The binder, a nanobody, covers a surface of an Imm63 family immunity protein from Burkholderiaceae where strands, helices and loops meet. In the starting design, its framework and three binding loops (CDR1, CDR2 and CDR3) all touch this patch of hydrophobic and charged side chains.

Target: MIEATAIQDQIYKLGNRAAIPKDLLLLRTVSVGDGTPHLELKNGEFHYVIAERGLEFSRRKTTDLDNFLYWFFEAICSRFSFEYELHHRIVGQDPRRIAFAKRIELMNLINPTWAAKAQDDISSILVSSPYNDDV

Starting binder: QVQLQESGGGLVEAGGSLRLSCLGSGLIYGLTALGWFRQAPGKEREFVASIDWLFPHDNYADSVKGRFTISRDNAKNTVYLQMSSLKPEDTAVYYCAGARFFYGAVWGQGTQVTVSS

Modelled complex:
């Protein structure tokens, strides 16, 4: 059985590749009341749980640590990418152009296989919600 | 700021159907899940259904599995709750809510659903 401390160490190693501050890489094992996802280890499963004030929004389960880590880093990379866009905004441009590009850049530094998965997800979003530069 | 607006509530007979909508507006910072909760008079707010925002993954409370379906329309920035085989026990104020990484949850104002016998 892998322990949370071993997972935390791996998260620090991976996040360092993209220079993500350690305090944003802290693996939570209980809800902290701010919507930050947390890990529950149950019966050989990794549960990715989103909850606030005792109200569970989402629970995803996997036996594959790689899947859990992908979920963990995708959420962090998404947050950083939109914060990056705020500071590099181009007036008259869909903010997702910069944010999606940054998300792929960060994921590629962390794990190129995860970056490919993220690109597929972005491509799917753009089929149904194409860029709109009439901002 | 993300803002959430529910619509589609109303009065419906038992066995009937109703579709709730949740329209999100504003830039989505840190949104990780969006879903529905409900609160009946004299009861605590309880989870109904949710969709993971970054991944296509749906969650349902056991009491609604097979009767309710959550979906989203990315082009309209809208999440829907299709309710069927409604029971009087489903009577409640239904709230749309979004969980946000580091930003705390955002909640809509609620829409009343009343199921008559």

Every structure and every change in binding described here is a computed prediction, unconfirmed by measurement. Numbering runs sequentially along each chain rather than by an antibody scheme. Edited residues always belong to the binder, and the residues they touch to the target. Each candidate is built on and compared with the reference, the best design so far, and its edits carry forward only if it replaces that reference.

## Candidate 1

Binder Asp52 in CDR2 hydrogen-bonds to target Ser58 and forms a salt bridge with Arg60, while binder Phe102 in CDR3 rests on Arg79. What follows from glutamate in place of Asp52 and serine in place of Phe102?

Result: The pair is predicted to be tolerated, and the reference stays. Glutamate keeps both polar links, and serine hydrogen-bonds to target Thr36, perhaps offsetting the lost packing.

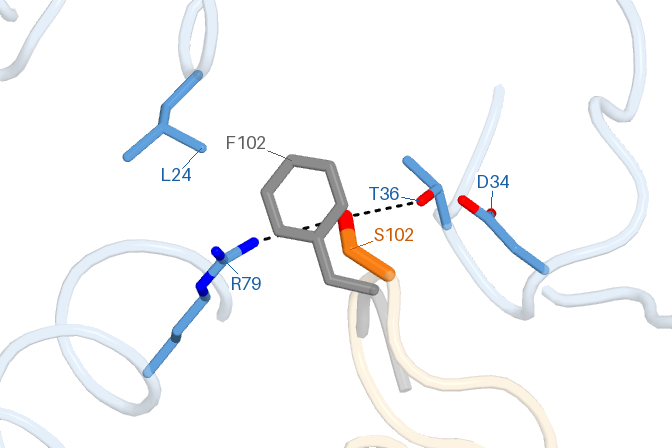
Serine in place of Phe102 near target Asp34, Thr36 and Arg79, with the old side chain gray, the new one orange and target residues blue. Here and below, any dashes link polar atoms that lie close in one sampled model; the text follows the consensus of the predictions, so the two can differ.

## Candidate 2

In CDR3, Phe101 lies against target Thr36, Pro37, Ala75, Ile76 and Arg79, Phe102 touches Arg79, and Gly104 makes a backbone hydrogen bond with Asp34. How does the binder fare with tryptophan in place of Phe101, aspartate in place of Phe102 and lysine in place of Gly104?

Result: It ranks far lower and is set aside. No reliable binding arrangement emerges, so contacts cannot explain the drop. Added bulk, new charges or the loss of glycine's flexibility could each contribute.

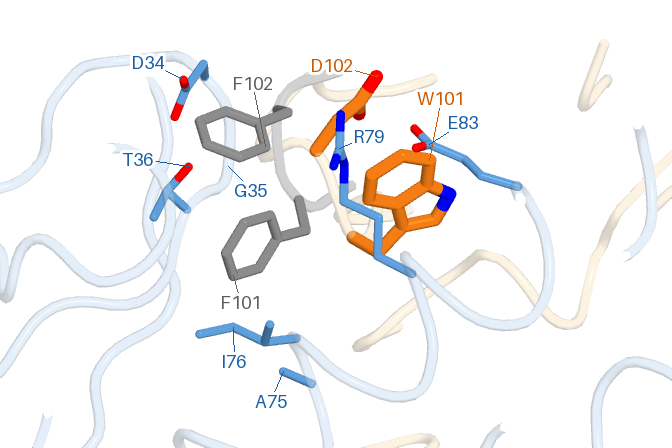
Tryptophan in place of Phe101 and aspartate in place of Phe102, overlaid on the earlier design's pose near target Thr36, Ile76 and Arg79.

## Candidate 3

Ala33 in CDR1 touches target Ile50 and Phe57. Phe55 in CDR2 contacts Arg60, Tyr70, Trp71 and Glu74, and Phe101 sits as before. What about valine in place of Ala33, serine in place of Phe55 and tyrosine in place of Phe101?

Result: This is a better predicted binder and becomes the reference. Valine keeps alanine's partners, serine only grazes the target, and tyrosine packs against Pro37. Binder Leu54 shifts to target Phe82 and Phe100, adding a backbone hydrogen bond to Arg103. That reseating may explain the gain, though no single edit can be credited.

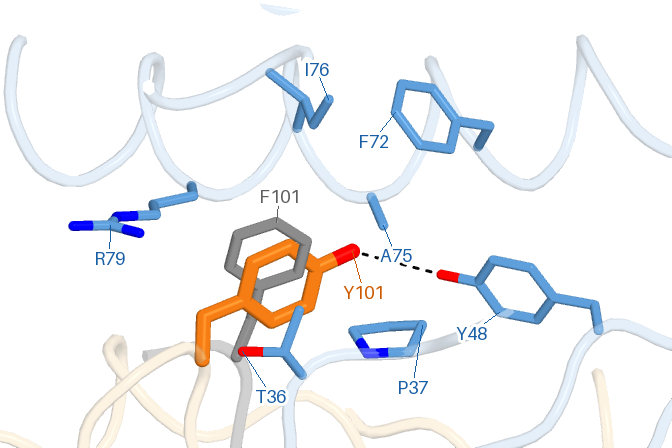
Tyrosine in place of Phe101, with target Thr36, Pro37, Ala75 and Arg79.

## Candidate 4

Within CDR2, Leu54 holds those new contacts and His57 leans on target Arg60. What is the effect of methionine in place of Leu54 and phenylalanine in place of His57?

Result: The candidate ranks about level, leaving the reference unchanged. Methionine keeps leucine's contacts and also reaches target Arg96, while the new ring still rests on Arg60. Both edits seem to preserve existing roles.

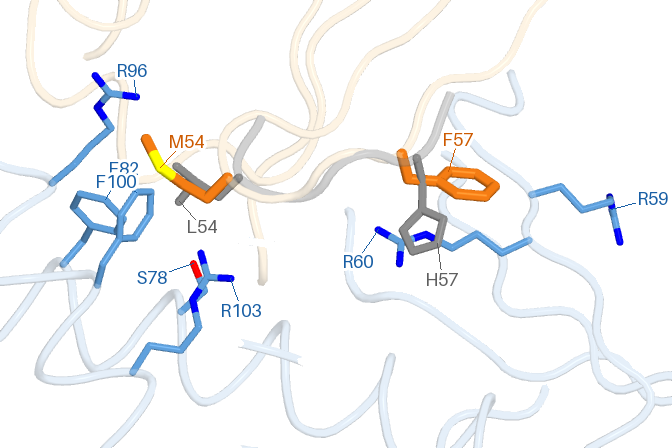
Methionine in place of Leu54 and phenylalanine in place of His57, with target Arg60, Phe82, Arg96 and Phe100.

## Candidate 5

Tyr29 in CDR1 covers target Phe82, Leu86 and Pro95, and Asn59 in CDR2 hydrogen-bonds to Ser58. What happens with asparagine in place of Tyr29 and leucine in place of Asn59?

Result: The edits are predicted to be tolerated, but are not kept. Asparagine retains only Phe82, and leucine trades the hydrogen bond for packing on Ser58. Binder Leu27 also meets target Phe82, possibly compensating as Leu54 leaves it.

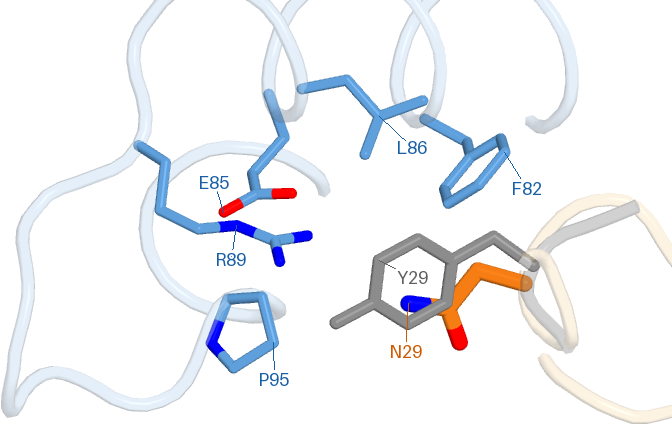
Asparagine in place of Tyr29, with target Phe82, Leu86 and Pro95.

## Candidate 6

His57 touches target Arg60, and Tyr103 in CDR3 forms a backbone hydrogen bond with Asp34. Where does a candidate rank with phenylalanine in place of His57 and glycine in place of Tyr103?

Result: It ranks alongside the reference, which stays. Phenylalanine keeps the Arg60 contact and glycine merely brushes Asp34, suggesting that this tyrosine is dispensable here.

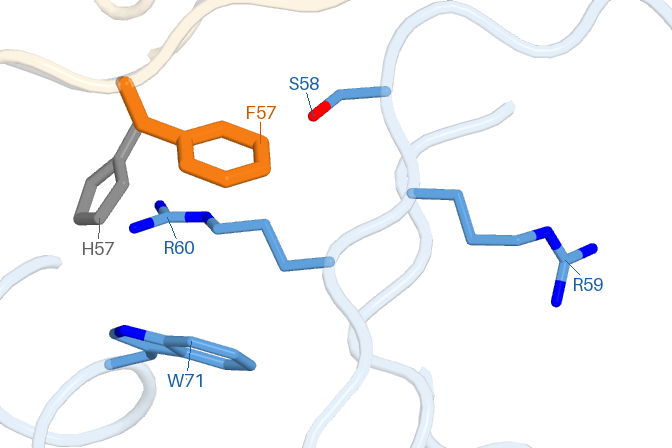
Phenylalanine in place of His57, with target Ser58, Arg59, Arg60 and Trp71.

## Candidate 7

Tyr29 and Leu54 both touch target Phe82, the former also reaching Leu86 and Pro95, the latter Phe100 and Arg103. What comes of valine in place of Tyr29 and tryptophan in place of Leu54?

Result: Predicted binding is about unchanged, and neither edit is kept. Valine touches only Phe82, while tryptophan keeps leucine's contacts and adds Ser78. The site around binder position 54 apparently accepts hydrophobic groups of several sizes.

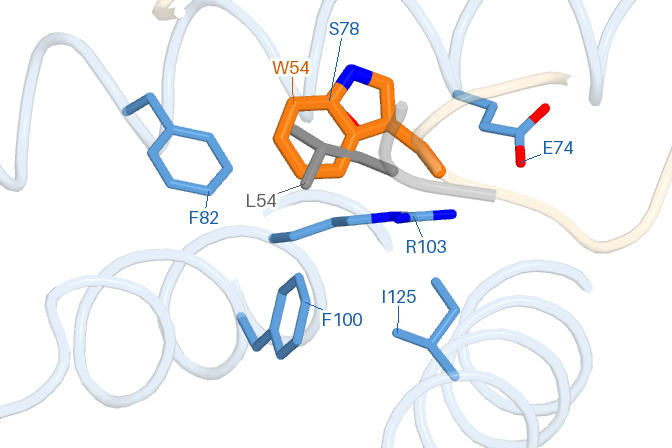
Tryptophan in place of Leu54, with target Ser78, Phe82, Phe100 and Arg103.

## Candidate 8

Pro56 in CDR2 sits against target Asp121, and Tyr103 bonds through its backbone to Asp34. What does glycine in place of both Pro56 and Tyr103 do?

Result: The pair is predicted to be damaging and is dropped. Gly56 makes no lasting contact, Gly103 hardly meets Asp34, and binder Leu54 loses target Phe82 and Arg103. Since candidate 6 tolerates Gly103, the likelier cause is a CDR2 loosened by losing its rigid proline.

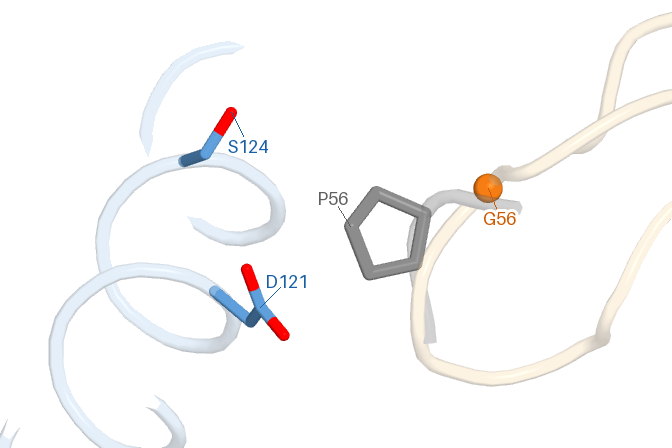
Glycine in place of Pro56, with target Asp121 and Ser124.

## Candidate 9

Asn59 hydrogen-bonds to target Ser58, and Ala99 in CDR3 touches target Phe57. How do serine in place of Asn59 and glycine in place of Ala99 compare?

Result: They make a poorer predicted binder, so the reference holds. Both shorter residues scarcely reach their partners, which probably weakens the hold on this target strand.

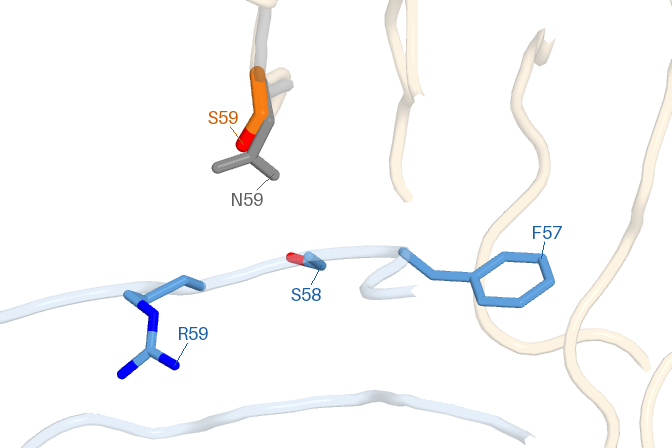
Serine in place of Asn59, with target Phe57, Ser58 and Arg59.

## Candidate 10

Ser55 grazes target Arg60, Glu74 and Ile125, Asn59 bonds to Ser58, and Arg100 in CDR3 skims Asp34, Gly35 and Thr36. What follows from isoleucine in place of Ser55, glutamate in place of Asn59 and asparagine in place of Arg100?

Result: The candidate ranks lower and is not kept. Isoleucine packs on Arg60 and Glu74, and asparagine just brushes Gly35. Glutamate lands near target Glu56, so charge repulsion may contribute, as may the loss of binder Gly104's bond to Asp34.

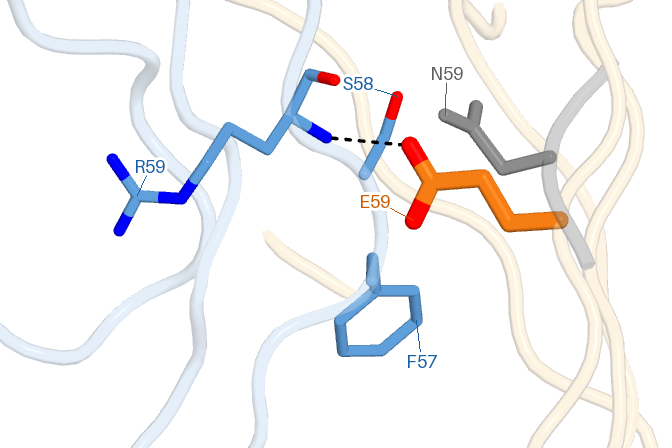
Glutamate in place of Asn59, with target Phe57, Ser58 and Arg59.

## Candidate 11

Tyr29 still covers target Phe82, Leu86 and Pro95, while Leu54 meets Phe82, Phe100 and Arg103. What happens when asparagine in place of Tyr29 is combined with methionine in place of Leu54?

Result: The combination is predicted to be advantageous and becomes the reference. Asparagine keeps Phe82, while methionine exchanges Phe82 for Arg96 and retains Phe100 and Arg103. Each edit has appeared in a neutral pair, so the gain may need both, perhaps because they share this helical surface more comfortably.

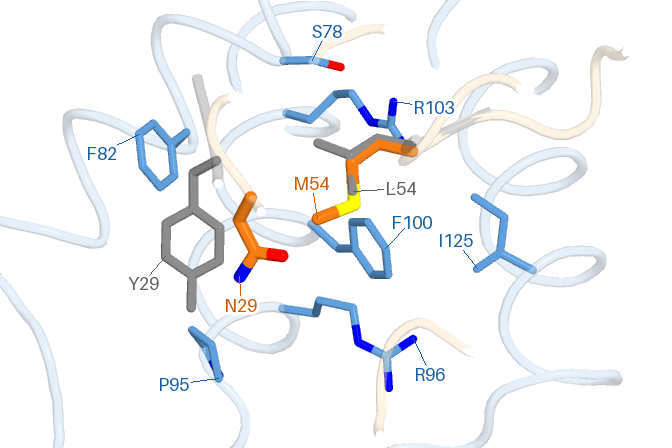
Asparagine in place of Tyr29 and methionine in place of Leu54, with target Phe82, Pro95, Arg96 and Phe100.

## Candidate 12

Asn29 touches target Phe82, and Pro56 touches Asp121. What is the effect of isoleucine in place of Asn29 and arginine in place of Pro56?

Result: The design ranks lower, and the reference stands. Isoleucine keeps Phe82, and arginine gains a salt bridge with Asp121 and packing on Ser124. However, binder Met54 loses target Arg96. As in candidate 8, removing proline may disturb the loop, though the accompanying edit could also matter.

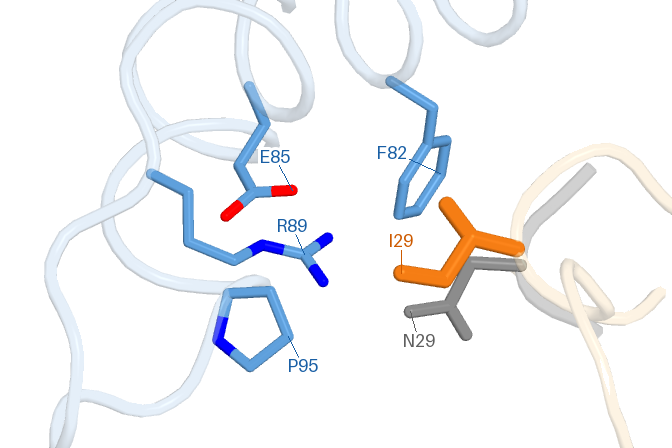
Isoleucine in place of Asn29, with target Phe82, Glu85 and Pro95.

## Candidate 13

Thr32 in CDR1 only just reaches target Ile50, and Ala99 rests on target Phe57. How does the binder fare with histidine in place of Thr32 and valine in place of Ala99?

Result: It ranks higher and takes over as the reference. Histidine packs against Tyr48 and Ile50, and valine against Gly35, Ile50 and Phe57. Together, the larger side chains probably fill spare room over the hydrophobic strands.

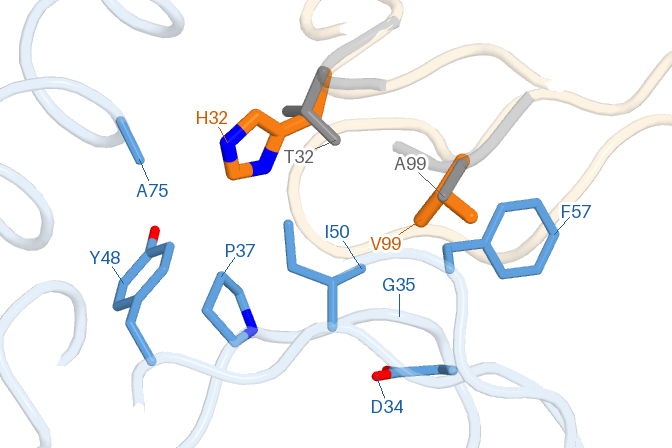
Histidine in place of Thr32 and valine in place of Ala99, with target Gly35, Tyr48, Ile50 and Phe57.

## Candidate 14

Asn29 contacts target Phe82, and Asp52 pairs with Arg60 while lying near the like-charged Glu74. What about tyrosine in place of Asn29 and glutamate in place of Asp52?

Result: This is a far poorer predicted binder and is discarded. Tyrosine adds Pro95 and Arg96, while glutamate keeps the salt bridge, stays near Glu74 and bonds to Ser58. These contacts do not explain the fall. Candidate 1 tolerates both residues, so their effect seems to depend on the surrounding edits.

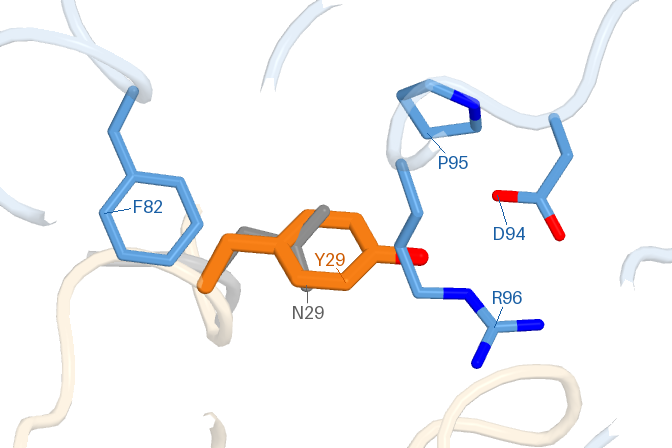
Tyrosine in place of Asn29, with target Phe82, Pro95 and Arg96.

## Candidate 15

Tyr101 now lies on target Ala75, Ser78 and Arg79, and Phe102 on Arg79. What comes of phenylalanine in place of Tyr101 and tyrosine in place of Phe102?

Result: The exchange is predicted to be tolerated, without displacing the reference. Phe101 packs on target Thr36, Pro37, Ile50 and Ala75, and Tyr102 adds backbone bonds to Asp34 and Thr36. Binder His32 loses its packing, so gains and losses may cancel.

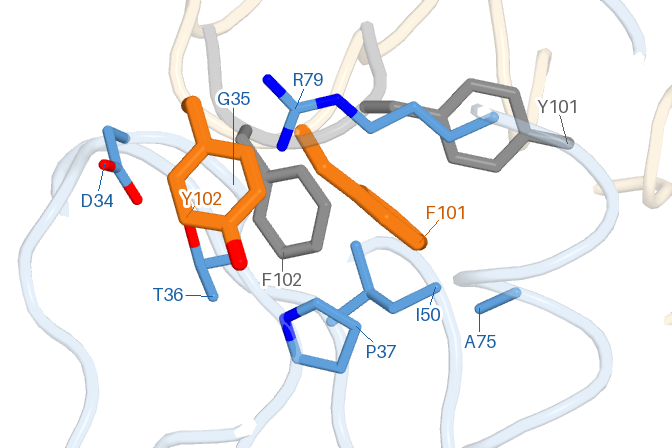
Phenylalanine in place of Tyr101 and tyrosine in place of Phe102, with target Asp34, Thr36, Pro37 and Arg79.

## Candidate 16

Ile28 in CDR1 has no stable contact, Asn29 touches target Phe82, and His57 touches Arg60. Where does a design rank with valine in place of Ile28, tyrosine in place of Asn29 and phenylalanine in place of His57?

Result: It ranks lower and is not adopted. Valine likewise makes no stable contact, phenylalanine keeps Arg60, and tyrosine adds Glu85 and Pro95. Binder Asn59 loses packing on target Ser58 and a bond to Arg59. Tyrosine's return coincides with a drop in candidate 14 too, making it a suspect, though it is never tested alone.

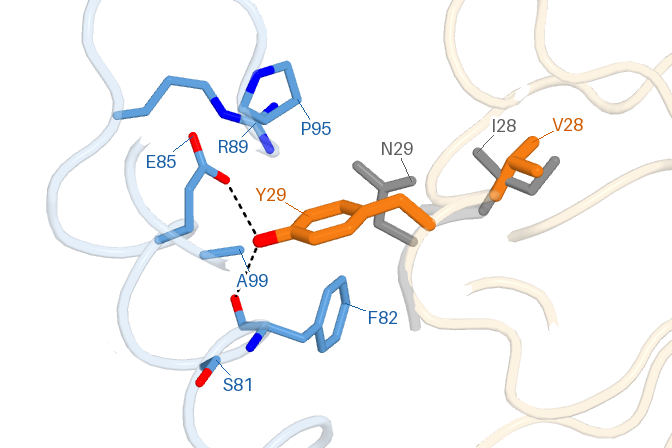
Valine in place of Ile28 and tyrosine in place of Asn29, with target Phe82, Glu85 and Pro95.

## The final design

Candidate 13 is the best overall, ranking far higher than the start, with a confidently predicted interface. It carries the edits of candidates 3, 11 and 13: Asn29, His32, Val33, Met54, Ser55, Val99 and Tyr101.

Final binder: QVQLQESGGGLVEAGGSLRLSCLGSGLINGLHVLGWFRQAPGKEREFVASIDWMSPHDNYADSVKGRFTISRDNAKNTVYLQMSSLKPEDTAVYYCAGVRYFYGAVWGQGTQVTVSS

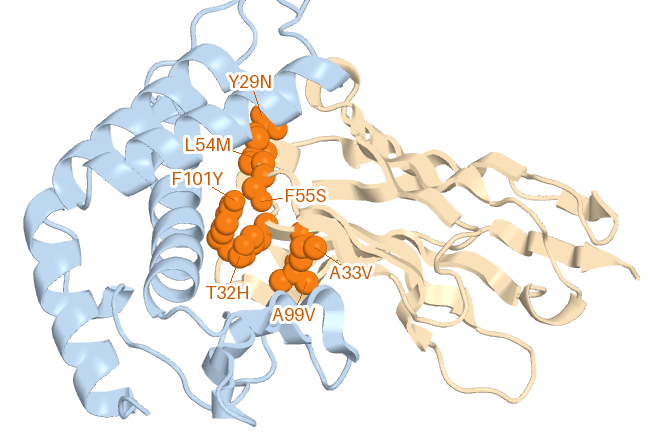
The final complex, with the target pale blue, the binder pale orange and side chains that differ from the start as orange spheres.

## What this target wants

The predictions favor close hydrophobic coverage of target Ile50, Leu55 and Phe57. Binder Val33 and Val99 supply it together with framework Phe37, Phe47 and Trp107, while His32 extends it to target Tyr48.

Along the target's strand from Phe57 to Arg60, the preferred design uses hydrogen bonds from binder Ser50 and Asn59, a salt bridge from Asp52, a small polar Ser55 and a ring at position 57. On the helical side, the predictions favor binder Met54 against target Arg96 and Phe100, paired with a compact Asn29 against Phe82, and Pro56 beside target Asp121. In CDR3, phenylalanine or tyrosine suits binder positions 101 and 102, near target Ala75 and Arg79, with Gly104 bonding to Asp34.

The predictions argue against replacing binder Pro56, shrinking positions 59 and 99 together, placing an acid near target Glu56, restoring Tyr29 in the final setting, or loading CDR3 with bulk and charge at once. Each warning rests on combined edits, and additional contacts alone do not ensure a better predicted binder.